# An antibody Fv against a Methylobacterium p15/PC4 family protein

The target, a transcriptional coactivator p15/PC4 family protein from Methylobacterium, had this sequence: MSDDILIGEIPKNAREALRVQLREFKGHEFVDLRLFVIGPDGELVPTQKGIGVHPRLLRRVIEALEAAEVETQRPLTAALCVGTGS

The starting Fv had these heavy (HC) and light (LC) variable domains: VH: EVKLVESEGGLVQPGSSMKFSCTASGFTFSRYKMAWVRQVPGKGLEWVANIYLRPSSADYLDSLKSRFIISRDNAKNILYLQMSSLKSEDTATYYCARPNPVGAFDYWGQGTTLTVSS VL: DIVMTQSQKFMSTSVGDRVSVTCKASQNIMFYVAWYQQKPGQSPKALIYSANKRFSGVPDRFTGSGSGTDFTLTINNVQSEDLAYFCQQYFSPSSTFGGGTKLEIK

Predicted structure:
Amino acid sequence: MSDDILIGEIPKNAREALRVQLREFKGHEFVDLRLFVIGPDGELVPTQKGIGVHPRLLRRVIEALEAAEVETQRPLTAALCVGTGS
Amino acid sequence: EVKLVESEGGLVQPGSSMKFSCTASGFTFSRYKMAWVRQVPGKGLEWVANIYLRPSSADYLDSLKSRFIISRDNAKNILYLQMSSLKSEDTATYYCARPNPVGAFDYWGQGTTLTVSS
Amino acid sequence: DIVMTQSQKFMSTSVGDRVSVTCKASQNIMFYVAWYQQKPGQSPKALIYSANKRFSGVPDRFTGSGSGTDFTLTINNVQSEDLAYFCQQYFSPSSTFGGGTKLEIK
């Protein structure tokens, strides 16, 4: 397999970015979510921090991430009110 | 052959609402983020909003967040911008634009002009 | 917000010259810069992304350089007509543009 397909690149900070790529290895296609860092030549290079997701699992991973996003937007005031009793 | 065509602009009074549409062709619309960028007369370009692949996921310029809503219809290949409580400073040419995977805008529509004047 | 500053609003030049348009970011944005050309009465046209990569169909007389906070668009063999050039950062989801640089032929 010669060509990875860049799906998205998300800058994380001044030195790091997340990449989502469609990749293939020996006829097996997978989605790679991986941390990239600035290398010595100024180009992004992959790190060992990442995960390959088989296409069969992809829908379930997406649904879990969407659910997680909903949780990040939950109201905080309910938790704070329980703790004070005032 | 990518083509982005904005709906007709208009002249409206302050406090009015307006909705622009942008019809996309020549690519699989549902696979791309989309954006609105505006150009205020005599000034540079100003990013307005992005919408991700799903209709409910969007980012806005903070100052516009309460008055502007970006949306999309993936079945019809149409991008929308709903603008309410319009002010004279919203007078601009509005561009429909397509980000590439890294976030630069590789295609732009011809633009449509909103004039907000009393 | 990340501020993109194009300190030269106007630049005098002549057809055939080499000119450099500069753009400075208010923070380190690595290479997440694009450059656009805009002719009078037209929409922007994409030239450069990722600081130094040309979009398809863009002539090689346009080159981009820089990283971190300082970026340059170099235009060789300047062509006729007033043209405006804008930089864009896309390091943040809240993308911002420089104020533009207009070339004026002497």

The site was mostly strand, taking in the target's Leu6 to Glu9, Pro11, Ile38 and Leu44, together with a loop at Ala14 and Arg15 and the helical Glu66. All structures and outcomes here were computed, and none was tested by experiment. Numbering is sequential along each chain, without an antibody scheme. Residues marked HC or LC belong to the antibody, and unmarked ones to the target.

At the start, HC Pro101 and HC Val102 in CDR-H3 lay against Leu6 and Glu9. HC Arg54 formed a salt bridge with Glu66, though close to the like-charged Arg59. In CDR-L1, LC Asn28 met Ala14, LC Met30 and LC Phe31 covered the loop, Ile38 and Leu44, and LC Tyr32 lay on Pro11 and hydrogen-bonded to Glu9. LC Phe91 rested on Pro11, Asn13 and Ala14. Each trial was compared with the baseline, the best design up to that point.

## CDR-L1 and CDR-H3 on the target's strands

Trial 1 combined HC p.Arg54Lys and p.Pro101Tyr with LC p.Met30Pro and p.Phe31Leu, and the modelled interaction got weaker. No reliable pose emerged, so the new side chains could not be placed. HC Pro101 had sat on Leu6 and made a backbone hydrogen bond with Glu9. Losing its rigid ring may have loosened that pairing, but any of the four changes could have contributed.

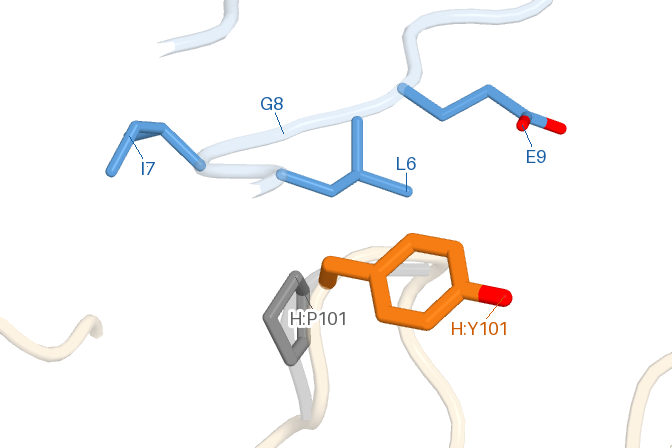
HC p.Pro101Tyr beside target Leu6 to Glu9, with the old side chain gray, the new one orange and the target blue. Each close-up shows one of several predicted models, with close polar atoms joined by dashes; only those that persist from model to model count as bonds in the text.

Trial 2 brought HC p.Val102Tyr together with LC p.Phe31Asn and p.Tyr32Phe, and was predicted to boost binding greatly. HC Tyr102 reached Leu6 as well as Glu9. LC Phe32 gave up the hydrogen bond to Glu9 but added Ala17 and Leu44 to its packing, while LC Asn31 only brushed Gly42, Glu43 and Leu44.

Elsewhere, LC Met30 reached Glu16, and Glu43 gained a hydrogen bond from LC Asn52 and a salt bridge with LC Lys53. I suspect that shedding a hydroxyl and a bulky ring let the light chain settle closer, though the credit could not be divided. All three changes entered the baseline.

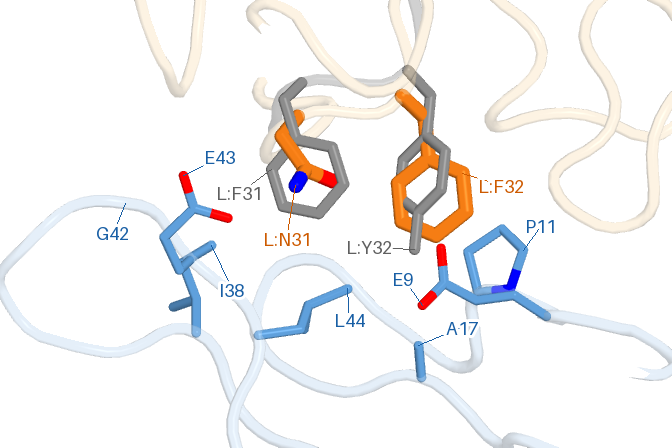
LC p.Tyr32Phe and p.Phe31Asn with target Glu9, Pro11, Ala17, Ile38 and Gly42 to Leu44.

With HC p.Arg54Lys and p.Tyr102Trp plus LC p.Met30Tyr and p.Asn31Thr, trial 3 was expected to be a much weaker binder. The complex had no dependable geometry. LC Met30 had threaded among Ala14, Arg15, Glu16 and Ile38, a space that plausibly suited a flexible chain better than a ring.

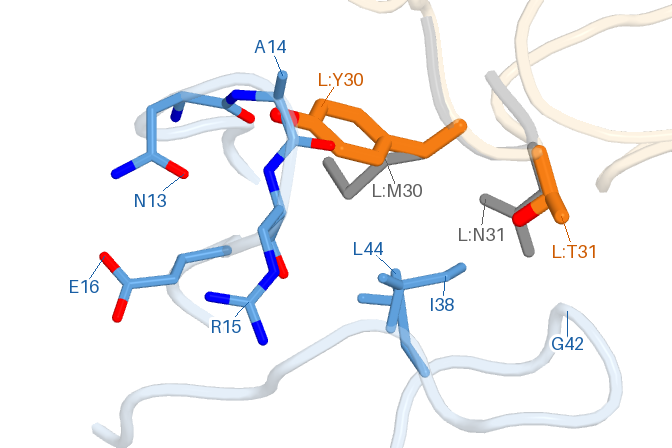
LC p.Met30Tyr and p.Asn31Thr overlaid on the baseline pose, near target Asn13 to Glu16, Ile38 and Leu44.

In trial 4, HC p.Tyr102His accompanied LC p.Met30Trp and p.Asn31Trp, and the modelled interface deteriorated sharply. Again the Fv could not be placed with confidence. Two adjacent indoles may have crowded the surface around Ile38 and Leu44, where methionine and a small amide had fitted.

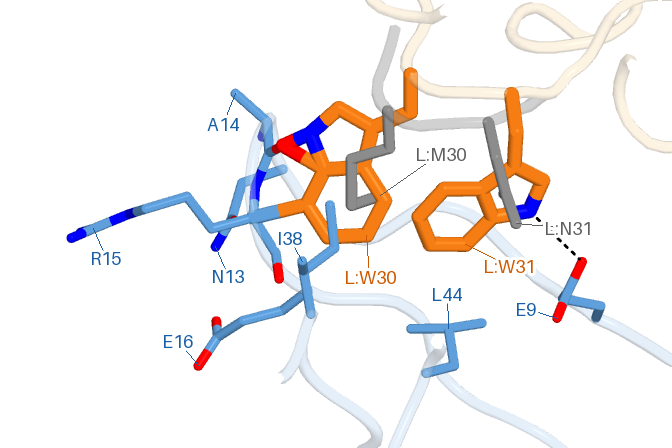
LC p.Met30Trp and p.Asn31Trp with target Ala14, Arg15, Glu16, Ile38 and Leu44.

## The Pro11 patch and the flanking glutamates

Trial 5 tested HC p.Arg54His and p.Pro101Met with LC p.Phe32His and p.Lys53Asn, a set predicted to be severely damaging. It gave no trustworthy pose. Neither histidine nor asparagine would readily replace the salt bridges to Glu66 and Glu43. A polar ring also faced the Pro11 patch, and the proline that had packed against Leu6 and Ile7 was gone.

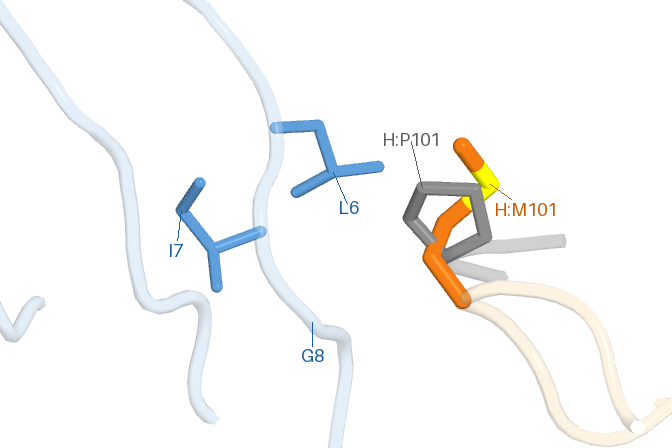
HC p.Pro101Met next to target Leu6, Ile7 and Gly8.

Trial 6 stayed within the LC, with p.Met30Tyr, p.Phe32Asn, p.Asn52Tyr and p.Phe91Asn. The modelled interaction became far weaker, and the binding mode was left undefined. Both phenylalanines had lain against Pro11, and aromatic faces pack well on proline. Small amides probably could not supply that surface, and the side chain bonded to Glu43 had been replaced too.

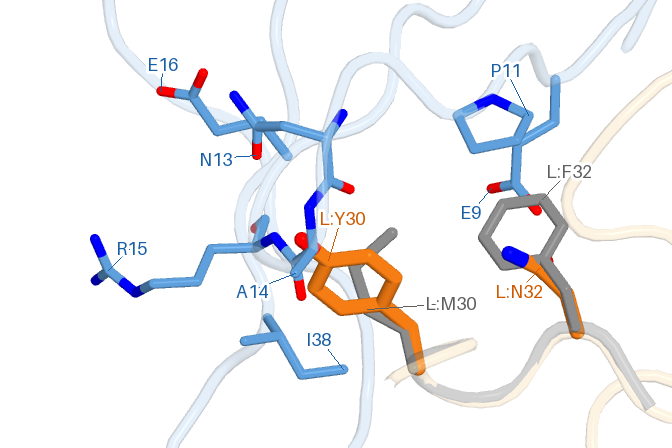
LC p.Met30Tyr and p.Phe32Asn overlaid on the baseline pose, with target Glu9, Pro11, Asn13 to Glu16 and Ile38.

HC p.Pro101Leu, LC p.Phe32His and LC p.Phe91Trp made up trial 7, which was predicted to diminish binding greatly. No convincing arrangement was found, although rings remained at both LC positions. Aromatic character alone may have been insufficient around Pro11, or the loss of HC Pro101 may have dominated.

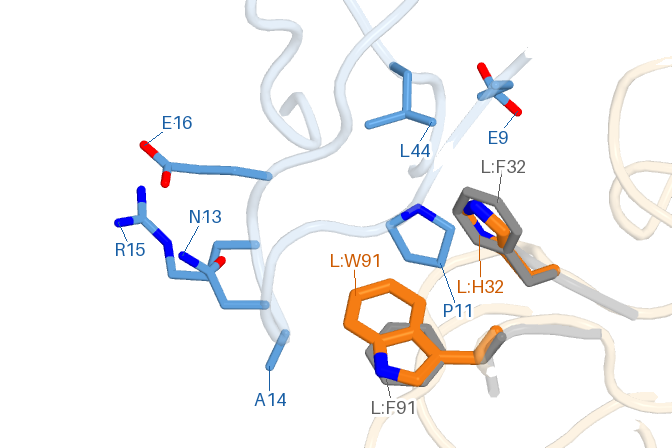
LC p.Phe91Trp and p.Phe32His overlaid on the baseline pose, around target Glu9, Pro11, Asn13, Ala14 and Leu44.

Trial 8 paired HC p.Arg54Gly and p.Tyr102Ile with LC p.Met30Leu and p.Tyr90Leu, and was expected to be a weaker binder. Here the contacts could be read. HC Gly54 lost the bridge to Glu66, and HC Ile102 kept Glu9 but no longer reached Leu6. LC Leu30 held Ala14, Arg15 and Ile38 but missed Glu16, while LC Leu90 skimmed Pro11 as tyrosine had. Shorter side chains seemed to have trimmed the interface in several places.

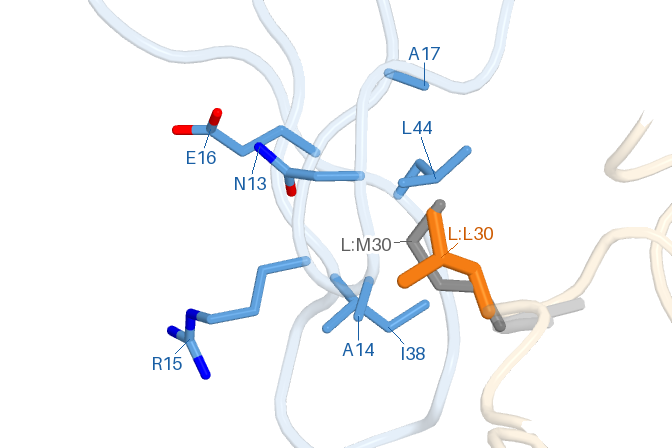
LC p.Met30Leu among target Asn13 to Ala17, Ile38 and Leu44.

For trial 9 the changes were HC p.Arg54Lys and p.Pro101Asp with LC p.Lys53Asp and p.Tyr90Thr, and the modelled interface deteriorated badly. The pose was too uncertain to interpret, but charge offered a likely reason. One new carboxylate replaced the partner of Glu43, and another replaced a nonpolar ring next to Glu9.

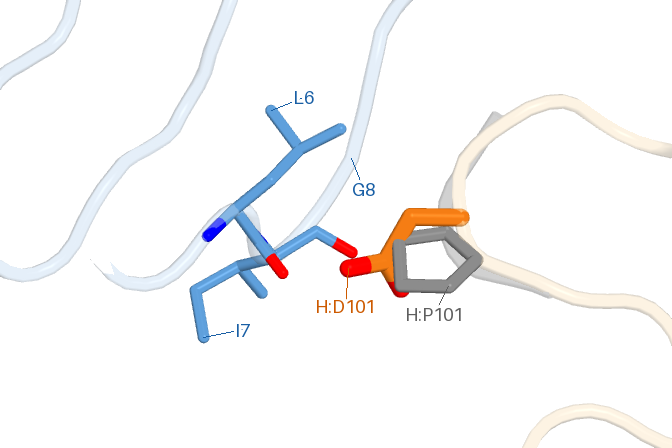
HC p.Pro101Asp overlaid on the baseline pose, beside target Leu6, Ile7 and Gly8.

## Around target Glu9

Trial 10 introduced HC p.Arg54Leu and p.Tyr102Arg with LC p.Phe32Tyr and p.Tyr90Ser. The combination was predicted to be highly damaging. HC Arg102 kept the packing and formed a salt bridge with Glu9, but came close to the positive Arg19. HC Leu54 only grazed Glu66, and LC Ser90 remained marginal at Pro11.

LC Tyr32 recovered its hydrogen bond to Glu9 while losing Ala17 and Leu44. LC Met30 also left Glu16, and LC Asn52 lost its bond to Glu43. The new polar contacts with Glu9 evidently did not make up for these losses.

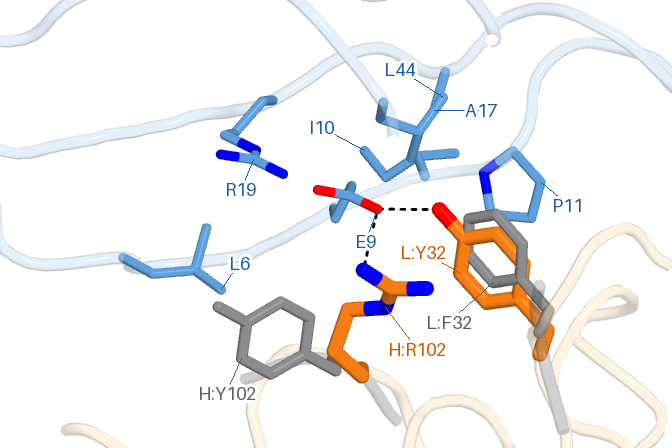
LC p.Phe32Tyr and HC p.Tyr102Arg with target Leu6, Glu9, Pro11, Ala17, Arg19 and Leu44.

Trial 11 restored three starting residues through HC p.Tyr102Val, LC p.Asn31Phe and LC p.Phe32Tyr, and added HC p.Asn100Asp. The modelled interaction weakened. HC residue 100 had no lasting contact in either form, HC Val102 lost Leu6, and LC Phe31 returned to Ile38 and Leu44. LC Tyr32 again traded Ala17 and Leu44 for the bond to Glu9, and the same contacts with Glu16 and Glu43 disappeared. The repetition suggested that the hydroxyl held the light chain in a less favorable position.

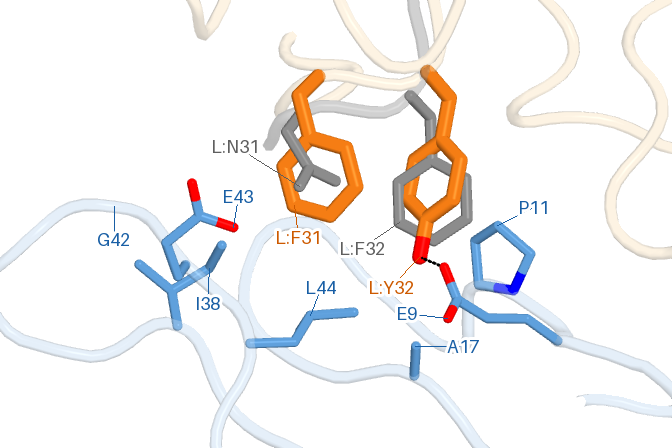
LC p.Phe32Tyr and p.Asn31Phe against target Glu9, Pro11, Ala17, Ile38 and Gly42 to Leu44.

In trial 12, LC p.Phe32Tyr came with HC p.Pro55Ser, p.Asn100Asp and p.Asp106Glu, and the variant was expected to be a far weaker binder. It yielded no credible pose. Only LC Phe32 had been in steady contact with the target, which again cast suspicion on tyrosine, although the HC changes could have altered loop shape.

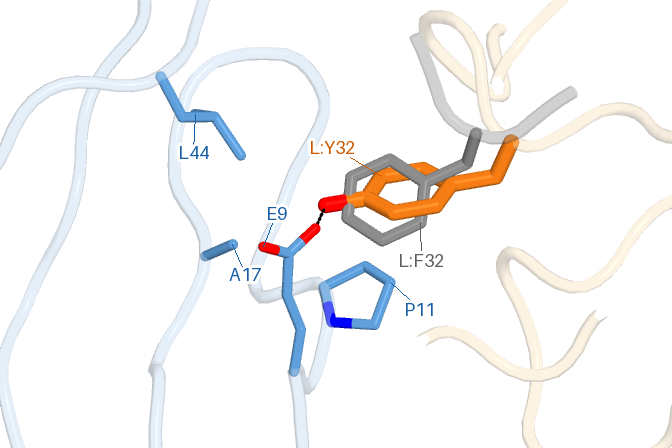
LC p.Phe32Tyr with target Glu9, Pro11, Ala17 and Leu44.

Trial 13 comprised HC p.Leu53Ile, p.Tyr102Gln and p.Phe105Leu with LC p.Asn28Gln, and the modelled interface improved. HC residues 53 and 105 made no steady contact before or after. HC Gln102 kept Leu6 but let go of Glu9, and LC Gln28 touched Ala14 more lightly than asparagine had.

The gains lay at unchanged residues. LC Met30 added Pro11, and HC Arg54 was no longer close to Arg59. In this model LC Asn31 also packed against Ile38 and hydrogen-bonded to the backbone of Gly42. A small shift in seating seemed likely, though the contacts did not reveal which change caused it. All four were carried into the baseline.

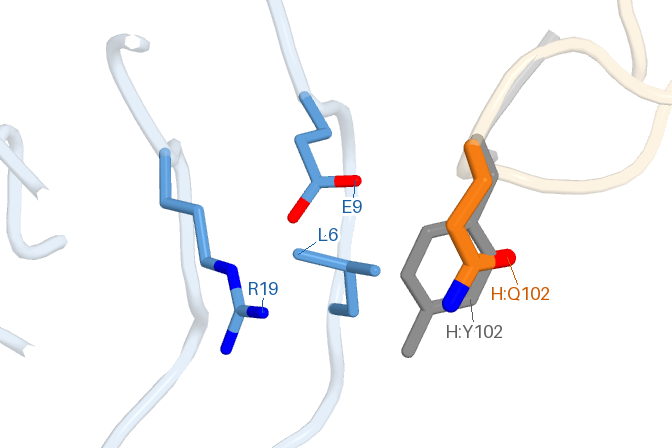
HC p.Tyr102Gln near target Leu6, Glu9 and Arg19.

## CDR-L1 between the Ala14 loop and Gly42

Trial 14 combined HC p.Gln102Val with LC p.Gln28Asn, p.Asn31Phe and p.Tyr90His, and was predicted to diminish binding markedly. HC Val102 exchanged Leu6 for Glu9, LC Asn28 regained Ala14, and LC His90 brushed Pro11. LC Phe31 packed against Ile38 and Leu44, but its ring could not make the hydrogen bond to Gly42. Its neighbors suffered as well: LC Met30 lost Pro11 and Glu16, and LC Phe32 lost Ala17, as if the ring had propped the loop away.

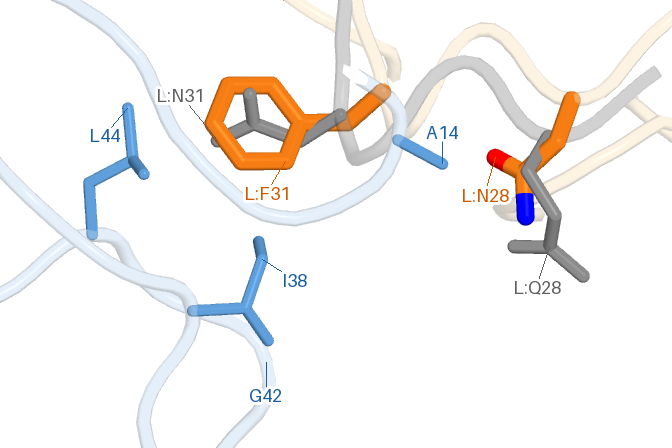
LC p.Asn31Phe and p.Gln28Asn with target Ala14, Ile38, Gly42 and Leu44.

With LC p.Met30Arg, p.Phe32Leu and p.Asn52Ser in trial 15, the modelled interaction got much weaker. No pose could be trusted. Arginine put a positive charge where methionine had lain against Arg15, leucine lacked the flat face that had covered Pro11, and serine may have been too short for Glu43.

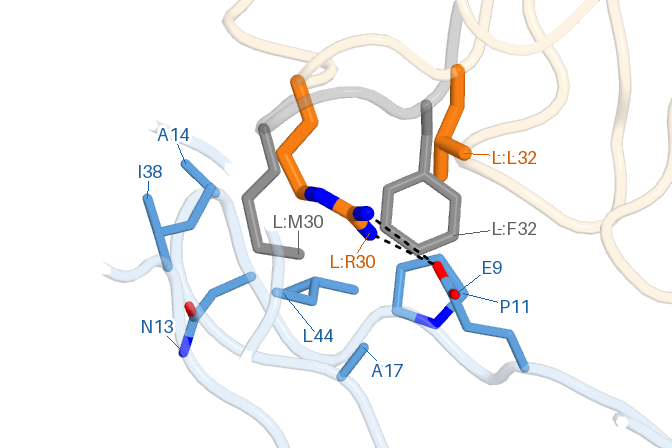
LC p.Met30Arg and p.Phe32Leu near target Glu9, Pro11, Ala14, Ala17, Ile38 and Leu44.

Trial 16, with HC p.Arg54Asn and LC p.Met30His and p.Phe32Lys, was predicted to be very damaging. The Fv found no well-defined placement. Polar groups had replaced two central hydrophobic side chains and would probably have been costly to bury, even with Glu9 nearby. The positive partner of Glu66 was also missing.

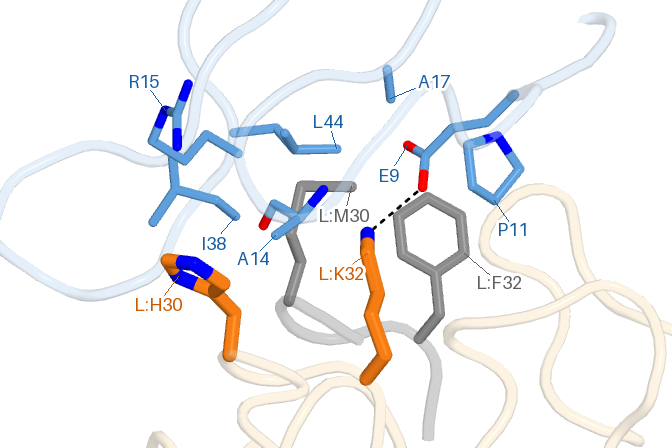
LC p.Met30His and p.Phe32Lys with target Glu9, Pro11, Ala14, Arg15, Ala17, Ile38 and Leu44.

HC p.Gln102Val and p.Ala104Thr joined LC p.Asn31Phe in trial 17, and the modelled interface deteriorated greatly. HC residue 104 stayed clear of the target, and HC Val102 made only glancing contact with Leu6 and Glu9. LC Phe31 again packed against Ile38 and Leu44 without the Gly42 bond, and its two neighbors lost the same contacts as in trial 14. This supported the idea of an obstructing ring, but both trials also carried HC Val102, so the effects could not be separated.

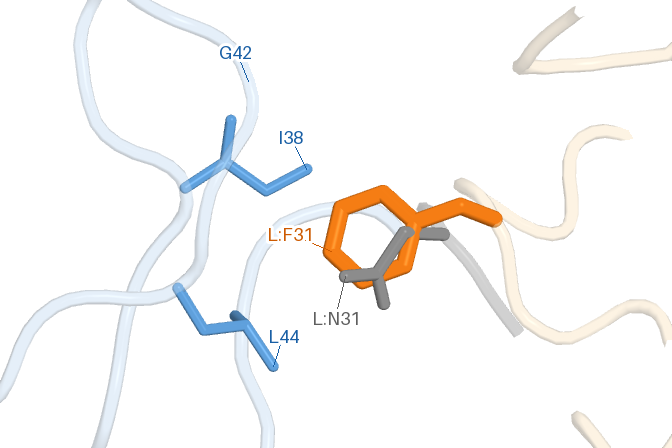
LC p.Asn31Phe beside target Ile38, Gly42 and Leu44.

Trial 18 brought together HC p.Arg54Tyr and LC p.Met30Pro, p.Asn52Asp and p.Lys53Glu. It was expected to be a much weaker binder, and its pose was unresolved. Two acids now stood where Glu43 had found its partners, which probably created repulsion. Proline also lacked methionine's reach across the loop, and tyrosine could not form a salt bridge with Glu66.

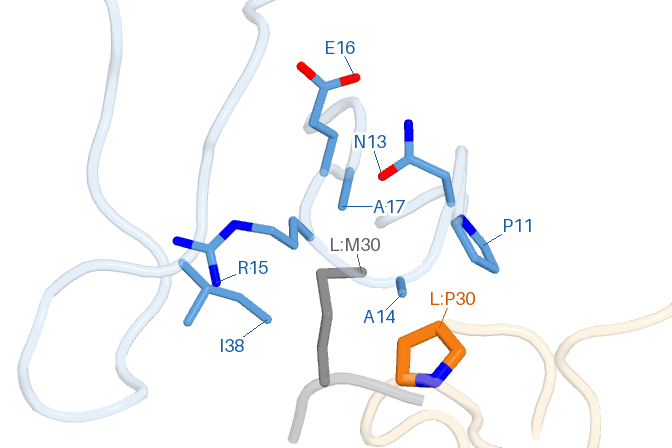
LC p.Met30Pro among target Pro11, Asn13 to Ala17 and Ile38.

## The interface as a whole

The best design was that of trial 13: VH: EVKLVESEGGLVQPGSSMKFSCTASGFTFSRYKMAWVRQVPGKGLEWVANIYIRPSSADYLDSLKSRFIISRDNAKNILYLQMSSLKSEDTATYYCARPNPQGALDYWGQGTTLTVSS VL: DIVMTQSQKFMSTSVGDRVSVTCKASQQIMNFVAWYQQKPGQSPKALIYSANKRFSGVPDRFTGSGSGTDFTLTINNVQSEDLAYFCQQYFSPSSTFGGGTKLEIK

It differed from the start by HC p.Leu53Ile, p.Val102Gln and p.Phe105Leu and LC p.Asn28Gln, p.Phe31Asn and p.Tyr32Phe. Its interface was modelled with confidence, and it was expected to be a far stronger binder than the starting Fv.

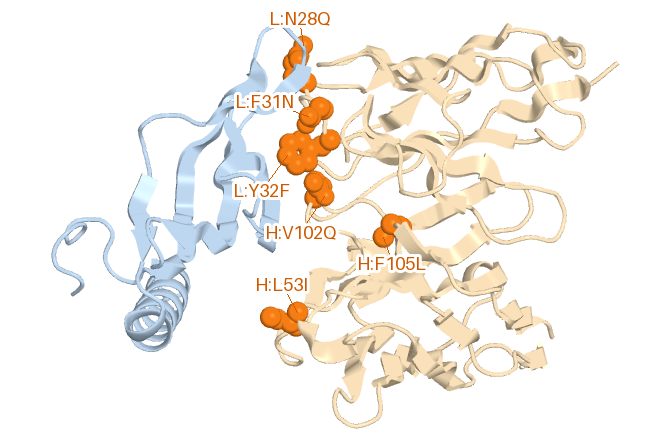
The whole final complex, with the target pale blue, the antibody pale orange and side chains that differ from the start as orange spheres.

Since changes always came in groups, the preferences at single positions remained inferences. The predictions favored a hydrophobic center around the target's Pro11, with phenylalanines at LC 32 and LC 91 and a flexible methionine at LC 30 reaching across the loop to Ile38. Beside these they favored a small amide at LC 31, able to bond to the Gly42 backbone. On the first strand they favored proline at HC 101, paired with the Glu9 backbone, and a side chain at HC 102 that reached Leu6, as glutamine and tyrosine did. At the edges, Glu43 was best served by LC Asn52 and LC Lys53, and Glu66 by HC Arg54.

The predictions disfavored designs with rings at LC 30 or LC 31, a hydroxyl, polar group or smaller side chain at LC 32, or acids facing Glu43. Designs that added polar bonds to the Glu9 side chain while giving up packing on Ala17 and Leu44 were also predicted to bind more weakly.